# Designing an antibody Fv against RidA

A protein surface that mixes charged and greasy side chains poses an awkward problem. A binder has to cover the hydrocarbon while compensating nearby charges for the water they lose. This site on RidA, an enamine deaminase of the YjgF/YER057c/UK114 family from Pseudomonadota, presented just such a mixture.

Target sequence: MTITRFPYEGLGRCEAVVSNGLVYAVATDPQNADGILAQTKNALDELRRILEKAGSGKPGLLQATVYLNNITQKSEMDAIWIDWIGPEKNWPQRACVGVDLDKGCLIEIVVTAKVLRSLGE

Starting Fv: VH: QVQLVQSGAEVKKPGASVKVSCKASGYTFTNYIMNWVRQAPRQGLEWMGMIVPLLGITRYAQKFKDRVTMTRDTSTSTVYMELSSLRSEDTAVYYCARDGDPGVGLGIAYWGQGTLVTVSS VL: DIVMTQTPLSLSVTPGQPASISCRSSESLWSPDSSIELYWYLHKPGQPPQLLIYLVSNRYSGVPDRFSGSGSGTDFTLKISRVEAEDVGVYYCMQGNVLLSTFGGGTKVEIK

This is the structural model for those sequences.
Amino acid sequence: MTITRFPYEGLGRCEAVVSNGLVYAVATDPQNADGILAQTKNALDELRRILEKAGSGKPGLLQATVYLNNITQKSEMDAIWIDWIGPEKNWPQRACVGVDLDKGCLIEIVVTAKVLRSLGE
Amino acid sequence: QVQLVQSGAEVKKPGASVKVSCKASGYTFTNYIMNWVRQAPRQGLEWMGMIVPLLGITRYAQKFKDRVTMTRDTSTSTVYMELSSLRSEDTAVYYCARDGDPGVGLGIAYWGQGTLVTVSS
Amino acid sequence: DIVMTQTPLSLSVTPGQPASISCRSSESLWSPDSSIELYWYLHKPGQPPQLLIYLVSNRYSGVPDRFSGSGSGTDFTLKISRVEAEDVGVYYCMQGNVLLSTFGGGTKVEIK
Repeated sequence: MTITRFPYEGLGRCEAVVSNGLVYAVATDPQNADGILAQTKNALDELRRILEKAGSGKPGLLQATVYLNNITQKSEMDAIWIDWIGPEKNWPQRACVGVDLDKGCLIEIVVTAKVLRSLGE
Repeated sequence: QVQLVQSGAEVKKPGASVKVSCKASGYTFTNYIMNWVRQAPRQGLEWMGMIVPLLGITRYAQKFKDRVTMTRDTSTSTVYMELSSLRSEDTAVYYCARDGDPGVGLGIAYWGQGTLVTVSS
Repeated sequence: DIVMTQTPLSLSVTPGQPASISCRSSESLWSPDSSIELYWYLHKPGQPPQLLIYLVSNRYSGVPDRFSGSGSGTDFTLKISRVEAEDVGVYYCMQGNVLLSTFGGGTKVEIK
């Protein structure tokens, strides 16, 4: 059983882990932009980069959990998400929940995805 | 304070197009969704569509989908609504309207002064 | 698009008496992972529409507590516990499901 870990600048956690053909990843807005629309765009851009590095992408998404600092902003988040996720073949199972997040963070996205292409051995 | 200042009244002939502008000030333009709503004489409010100015993402009511185009210019903090193939029943006051401050969902809280478009032969 | 049907079309109320406005959607507004996108507005002559109630039952800033909203599924209600002269105008419900909003037809409230 091989576990591939994708390092992160912080200590004690990775931005992604791959095991048994599955990618486990987390993303927030690395720019800490002002407002939910910008943070959602940036978090999804970051998520895409992480998934592609791990051999996956939007078509590989299986499950997503979206954490919002303010659940009443869910529809604004969805204005960005719906455009980003695209056609139905890319749609994951999804939950969206309101929760306290770190200072300045409005959105955090945790996903499980299928590896779509091998990254060698 | 939030201000939405619209272009002036227009008189058009059937079959023509009209482009109404809405200049926003008093807030960060790209942080909020902008709606277009109209009201024909002796009629109720009618939602036409919305734009996410950050990315130019639009969603249109089915009734207007084939005739309306909403755009924005982030350098001037201005949104535009263009309605083509005008008919006499398109005579109405057209409003741009911004969603409320964070926490109110898609609640519309700030309205432009309205632009009367009259379509007559 | 979801059709919102308001009743009554008009309402004439003695000052100080309650009023109730009903709004019904053509499909359920319930979703397992979403807040119910239901809103109430008051449109007074010569003024822009005012947001009264957001997300079914929450009063917008500055809205008096005599206004309350309730409902679920397809049936929603705005109540005014004691109608005042300043409450005259046309009331609209609006739904925002899937980012495709629609207004109800409006309910005109007048003072007797």

All structures and binding effects here were computed, and none was measured. Numbering is sequential along each chain. Binder residues carry HC or LC for heavy or light chain, and unprefixed residues are the target's.

At the start, HC Val52, HC Leu54, HC Leu55 and HC Ile57 covered a helical patch formed by Leu37, Ala38, Lys41, Ile80 and Asp83. The third HC loop lay against Thr72 and Ser75, while LC Asp33 paired with Lys74 and Arg94. Each mutant was made from the best design so far, the incumbent, and compared with it.

1. The first mutant had leucine in place of HC Ile33 and phenylalanine in place of LC Leu99, and was predicted to bind more loosely than the incumbent. HC Leu33 touched Leu37 instead of Glu76, and HC Val52 lost Leu37. The phenylalanine kept Asp78 and Ala79 but traded Ser75 for Ile82. HC Asp99 also ended up near Glu76, so repulsion between acids may have contributed.

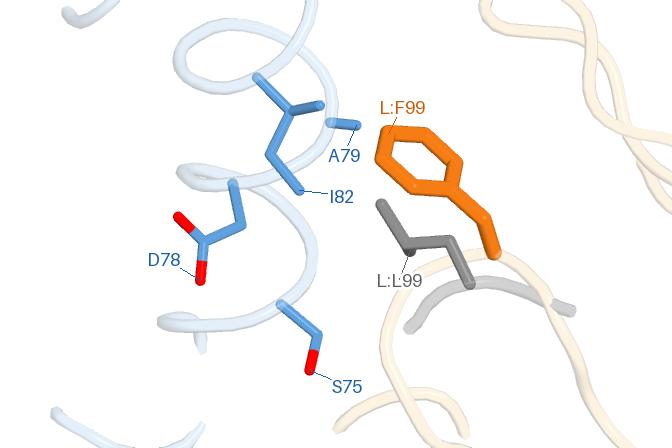
Phenylalanine (orange) in place of LC Leu99 (gray), with target residues Ser75, Asp78, Ala79 and Ile82 in blue. Dashes in these pictures mark polar contacts in a single prediction; the description keeps to bonds found in a majority of the models.

2. Aspartate in place of HC Asn31, with phenylalanine in place of HC Gly103, gave a large loss of predicted affinity. The asparagine had hydrogen-bonded to Asp34, and the glycine backbone to Thr72. The mutant could not be placed reliably on the target, so charge repulsion and crowding by the ring remained guesses.

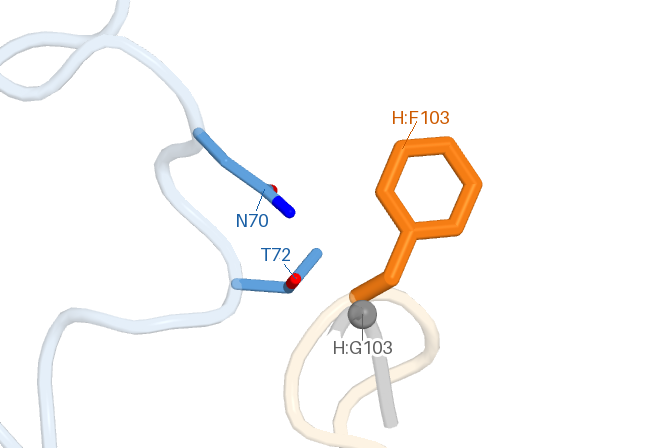
Phenylalanine in place of HC Gly103, with Asn70 and Thr72.

3. With arginine in place of HC Ile57 and tryptophan in place of LC Ser34, the Fv was modelled as a far worse binder. Arginine formed a salt bridge with Asp83 but gave up isoleucine's contact with Ile80, and HC Val52 lost Leu37. The tryptophan found no stable partner where serine had grazed Lys74. An ion pair may have been poor compensation for lost hydrophobic packing.

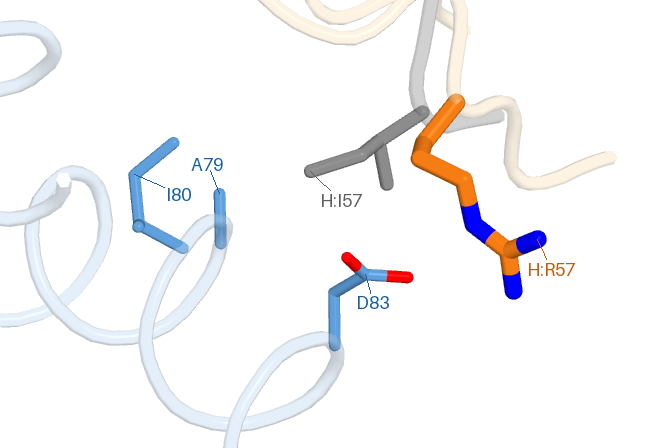
Arginine in place of HC Ile57, with Ala79, Ile80 and Asp83.

4. Per the model, lysine in place of HC Asn31 and phenylalanine in place of HC Gly105 severely impaired recognition. Lysine turned the hydrogen bond with Asp34 into a salt bridge, but the glycine's backbone-to-backbone bond with Thr72 disappeared. Although its loop made new contacts, HC Leu54 lost Lys41, HC Ile57 lost Ile80 and LC Leu55 lost Thr72. Glycine may have permitted a loop shape that phenylalanine could not adopt.

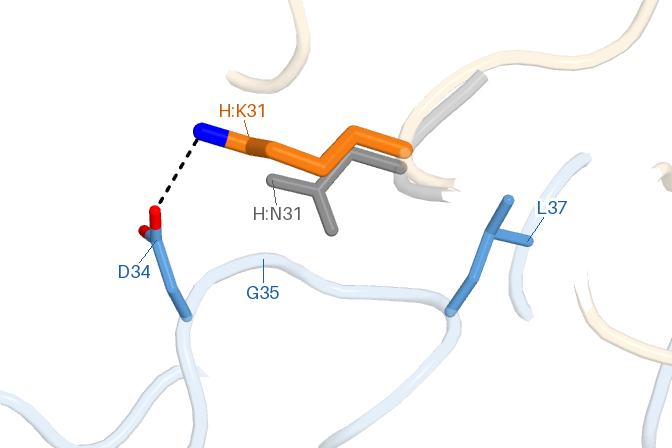
Lysine in place of HC Asn31, with Asp34, Gly35 and Leu37.

5. When the binder received tryptophan in place of both HC Tyr32 and LC Asp33, arginine in place of HC Met50 and tyrosine in place of HC Gly103, computed affinity fell steeply. The mutations removed the acid that had paired with Lys74 and Arg94, and added bulk beside Thr72. No trustworthy complex emerged to show which change mattered.

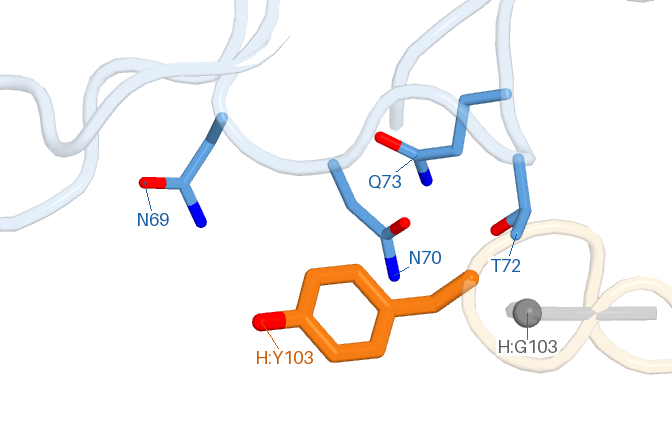
Tyrosine in place of HC Gly103, with Asn69, Asn70, Thr72 and Gln73.

6. With isoleucine in place of HC Leu54 and phenylalanine in place of HC Leu106, the Fv was expected to bind less tightly. Isoleucine, which branches closer to the backbone, kept Ala38 and Lys41 but missed Leu37. The phenylalanine rested on Ser75, as leucine had. Elsewhere, LC Asp33 lost its bridge to Lys74 and HC Asp99 approached Glu76, suggesting costs in both shape and charge.

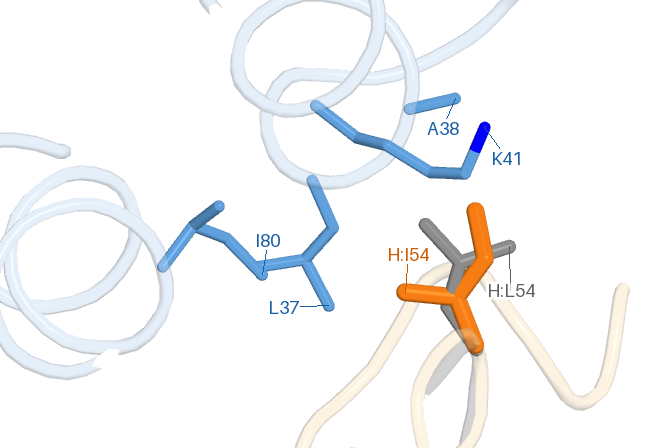
Isoleucine in place of HC Leu54, with Leu37, Ala38, Lys41 and Ile80.

7. This mutant had glutamate in place of LC Asp33 and proline in place of LC Val98, and was predicted to bind more tightly. Longer by a methylene, glutamate kept the bridges to Lys74 and Arg94, lay against Lys74, Ala95 and Cys96, and hydrogen-bonded to the Cys96 backbone. That reach plausibly outweighed its new proximity to acidic Asp78. Like valine, the proline made no lasting contact, though it may have shaped its loop. Both mutations were carried forward.

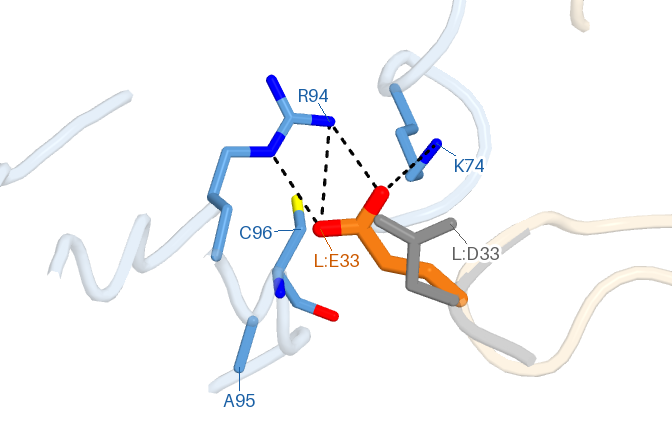
Glutamate in place of LC Asp33, with Lys74, Arg94, Ala95 and Cys96.

8. Threonine in place of HC Leu54, with aspartate in place of LC Ser35, brought a large drop in predicted affinity. Threonine retained Leu37 but lost Ala38 and Lys41, and was probably too short and polar to cover the patch. The aspartate, much like serine, only skimmed the loop around Ile71, while LC Glu33 slipped off Ala95.

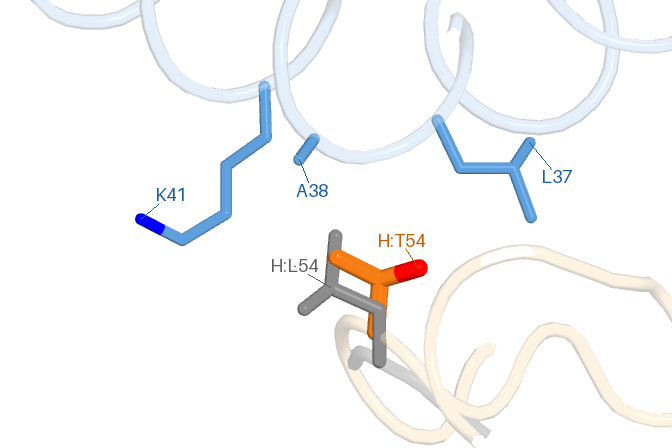
Threonine in place of HC Leu54, with Leu37, Ala38 and Lys41.

9. The mutant with phenylalanine in place of HC Ile57 and arginine in place of LC Leu99 was a far worse binder in the model. The isoleucine had covered Ile80 and Asp83, and the leucine Ser75, Asp78 and Ala79. Larger replacements may not have fitted against this helix, but there was no dependable structure to check.

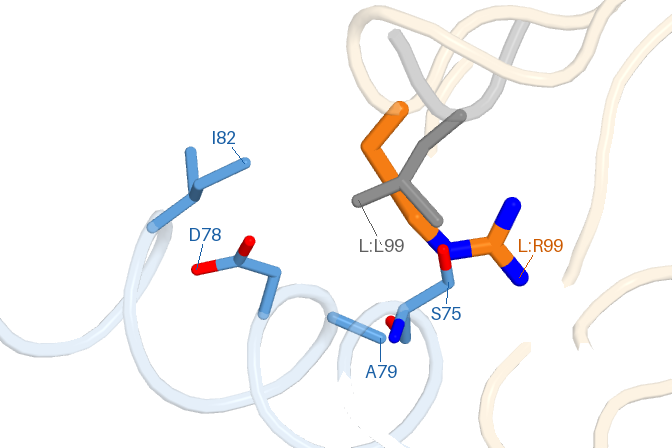
Arginine in place of LC Leu99, with Ser75, Asp78, Ala79 and Ile82.

10. According to the prediction, valine in place of HC Leu54 and threonine in place of HC Ile108 impaired recognition. Valine held Leu37 but not Ala38 or Lys41, although HC Val52 picked up Ile80. Neither residue at HC position 108 engaged the target steadily. Since nonpolar valine lost the same contacts as threonine had in mutant 8, length appeared to matter at HC position 54.

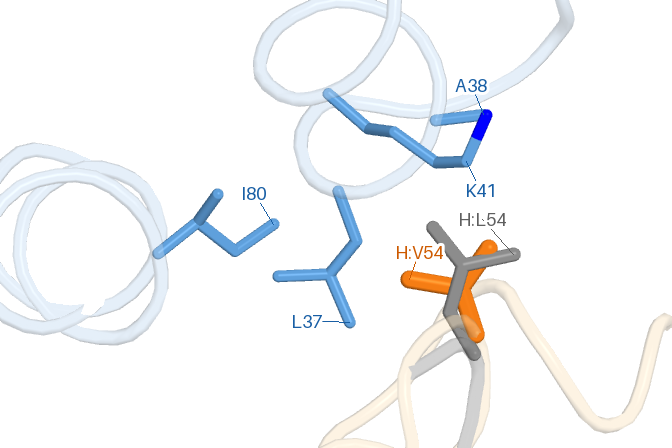
Valine in place of HC Leu54, with Leu37, Ala38, Lys41 and Ile80.

11. When asparagine went in place of both HC Ile57 and LC Glu37, alanine in place of HC Pro102 and serine in place of LC Leu55, predicted affinity fell. HC Asn57 kept Asp83 and hydrogen-bonded to the Ala79 backbone, but let go of Ile80. LC Ser55 lost Thr72. LC Asn37 preserved the bond to Ser75 and HC Ala102 stayed peripheral, leaving lost packing as the likeliest cause.

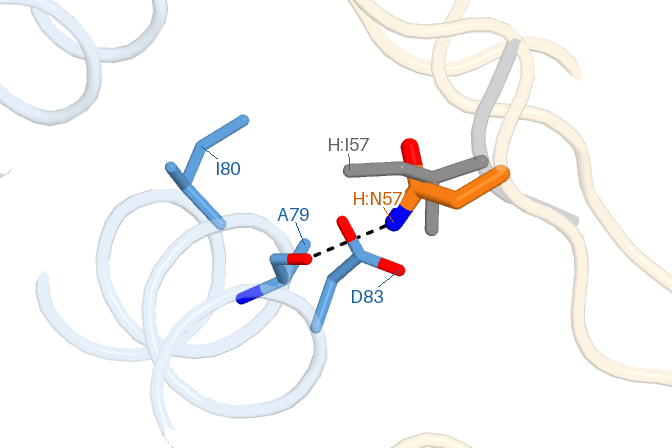
Asparagine in place of HC Ile57, with Ala79, Ile80 and Asp83.

12. Given leucine in place of HC Met50 and lysine in place of LC Leu99, the binder was expected to hold RidA less tightly. The methionine had only brushed Ala79, whereas LC Leu99 had covered Ser75, Asp78 and Ala79. Neither replacement settled on the target, though LC Pro98 gained Asp78. Placing a lysine near that acid was not enough to make a salt bridge.

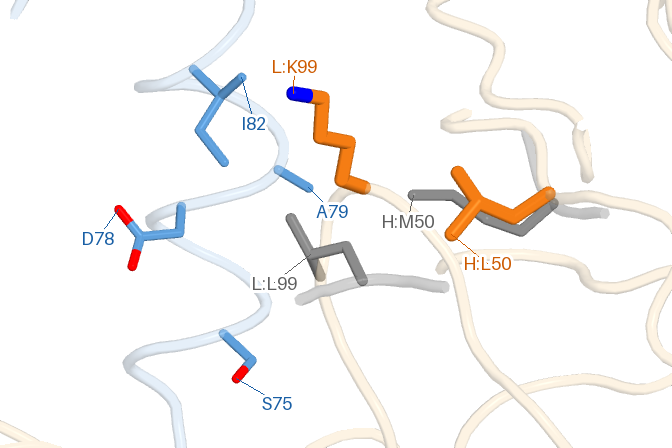
Lysine in place of LC Leu99 and leucine in place of HC Met50, with Ser75, Asp78, Ala79 and Ile82.

13. This mutant combined asparagine in place of HC Thr30, valine in place of HC Leu54, methionine in place of LC Ser35 and serine in place of LC Glu37, and was predicted to bind far more loosely. Valine again missed Ala38 and Lys41, and the short serine lost the hydrogen bond to Ser75. Methionine gained Thr72, while HC Asn30 remained marginal. Losing Ser75 may explain why this fared worse than mutant 10.

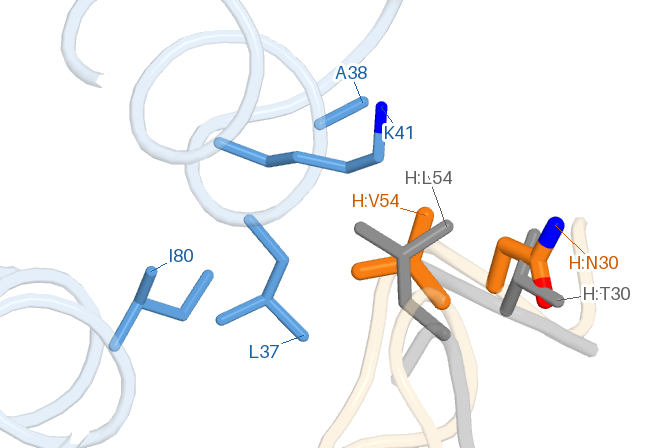
Valine in place of HC Leu54 and asparagine in place of HC Thr30, with Leu37, Ala38, Lys41 and Ile80.

14. Asparagine in place of HC Ile57, with aspartate in place of LC Glu33, led to a loss of predicted affinity. Asparagine again exchanged Ile80 for a bond to the Ala79 backbone. The shorter acid scarcely reached Lys74 and Arg94 and lost Ala95 and Cys96. This supported the case for glutamate's length without isolating it.

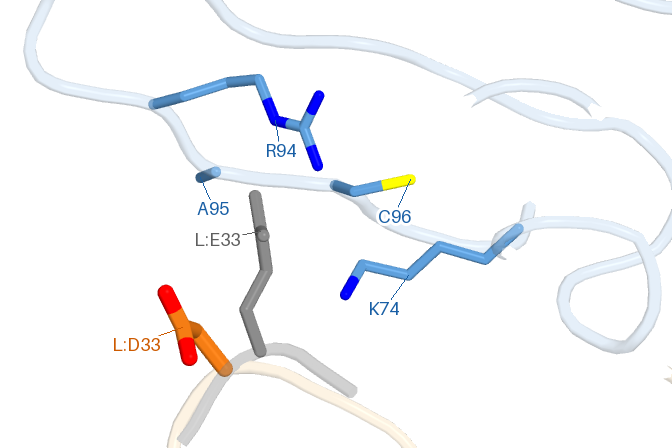
Aspartate in place of LC Glu33, with Lys74, Arg94, Ala95 and Cys96.

15. With aspartate in place of LC Ser31, alanine in place of both LC Ser34 and LC Gly96, and proline in place of LC Ser35, the Fv was modelled as a better binder. Where the serines had offered little, LC Asp31 formed a salt bridge with Lys74 and LC Ala34 nestled against it. LC Pro35 grazed Ile71 and Thr72, and LC Ala96 made no persistent contact. Enclosing Lys74, and separating LC Glu33 from Asp78, may have outweighed HC Ile33 losing Glu76 and HC Gly103 losing Thr72. This mutant became the incumbent.

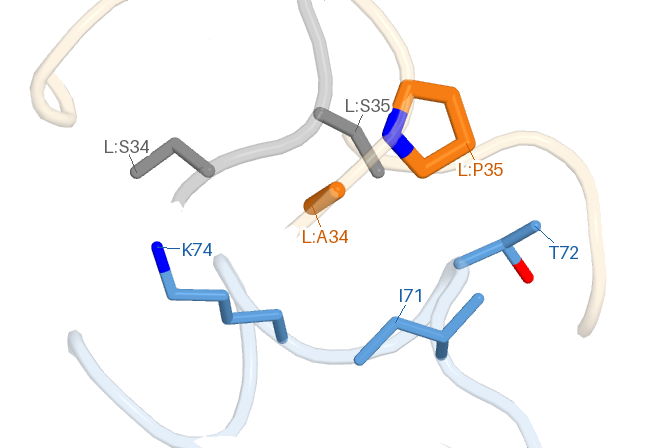
Alanine in place of LC Ser34 and proline in place of LC Ser35, with Ile71, Thr72 and Lys74.

16. Per the model, tyrosine in place of HC Pro102, tryptophan in place of HC Leu106, threonine in place of LC Ala34 and methionine in place of LC Leu99 greatly impaired recognition. Tyrosine settled against Gln73, tryptophan added a hydrogen bond to Ser75, and threonine kept Lys74. Methionine traded Ser75 and Asp78 for Ile82, and LC Glu33 neared Asp78 again. These mixed changes did not explain so large a loss.

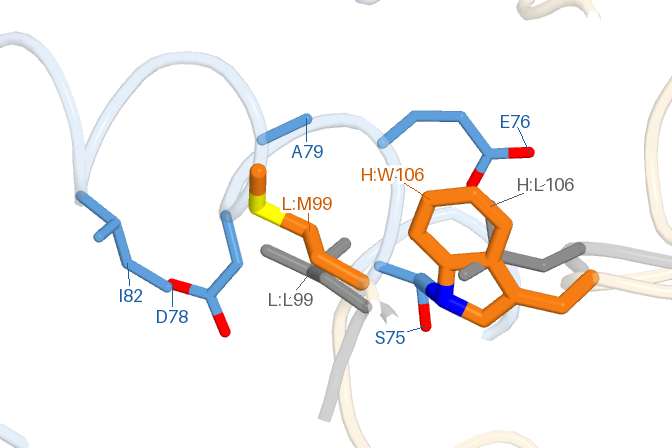
Methionine in place of LC Leu99 and tryptophan in place of HC Leu106, with Ser75, Glu76, Asp78, Ala79 and Ile82.

17. When threonine went in place of HC Asp99 and serine in place of LC Leu100, predicted affinity rose. Neither position touched the target steadily before or after. However, HC Leu106 gained Glu76, and LC Pro98 took over Ser75 and Asp78 as LC Leu99 left them and Ala79. HC Asp99 had approached Glu76 in mutants 1, 4 and 6, so removing its charge may have eased repulsion, though the serine could also have contributed. Both mutations were kept.

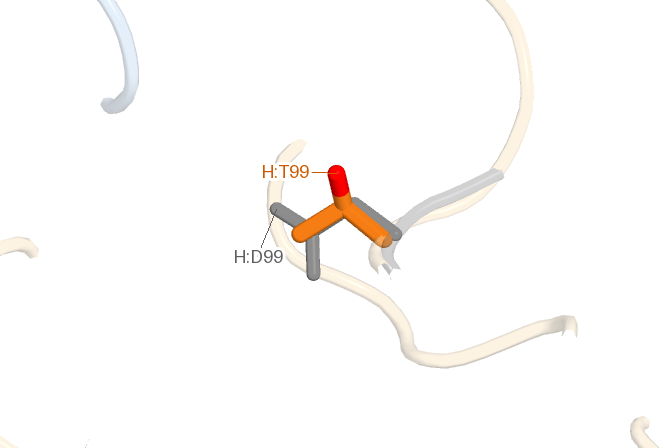
Threonine in place of HC Asp99, with no target residue near enough to draw.

Mutant 17, which inherited the mutations of mutants 7 and 15, was the best design overall and was predicted to bind far better than the starting Fv.

Final Fv: VH: QVQLVQSGAEVKKPGASVKVSCKASGYTFTNYIMNWVRQAPRQGLEWMGMIVPLLGITRYAQKFKDRVTMTRDTSTSTVYMELSSLRSEDTAVYYCARTGDPGVGLGIAYWGQGTLVTVSS VL: DIVMTQTPLSLSVTPGQPASISCRSSESLWDPEAPIELYWYLHKPGQPPQLLIYLVSNRYSGVPDRFSGSGSGTDFTLKISRVEAEDVGVYYCMQANPLSSTFGGGTKVEIK

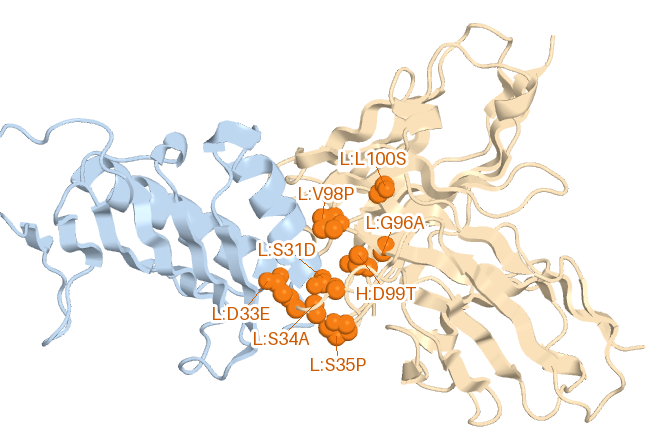
The final complex, with the target pale blue, the binder pale orange and side chains that differ from the start as orange spheres.

Because mutations always came in groups, the preferences at single positions remained inferences. On the heavy chain, the predictions favored aliphatic cover for the helices: HC Leu54 across Leu37, Ala38 and Lys41, HC Leu55 and HC Ile57 on Ile80, and HC Leu106 on Ser75 and Glu76. HC Asn31 kept its hydrogen bond to Asp34, and neutral threonine appeared to suit HC position 99.

On the light chain, they favored surrounding Lys74 with acidic LC Asp31, small LC Ala34 and LC Glu33, an acid long enough to reach the Cys96 backbone. The bridge to Arg94 was absent from the final interface. LC Glu37 supplied a hydrogen bond to Ser75, while nonpolar LC Leu55, LC Pro98 and LC Leu99 together covered Thr72, Ser75, Asp78 and Ile82.

The predictions went against designs with shorter or beta-branched residues at HC position 54, aromatic rings added to the third HC loop, or positive charge at LC position 99. They also disfavored designs that gave up hydrophobic cover of Ile80 for a new salt bridge or hydrogen bond.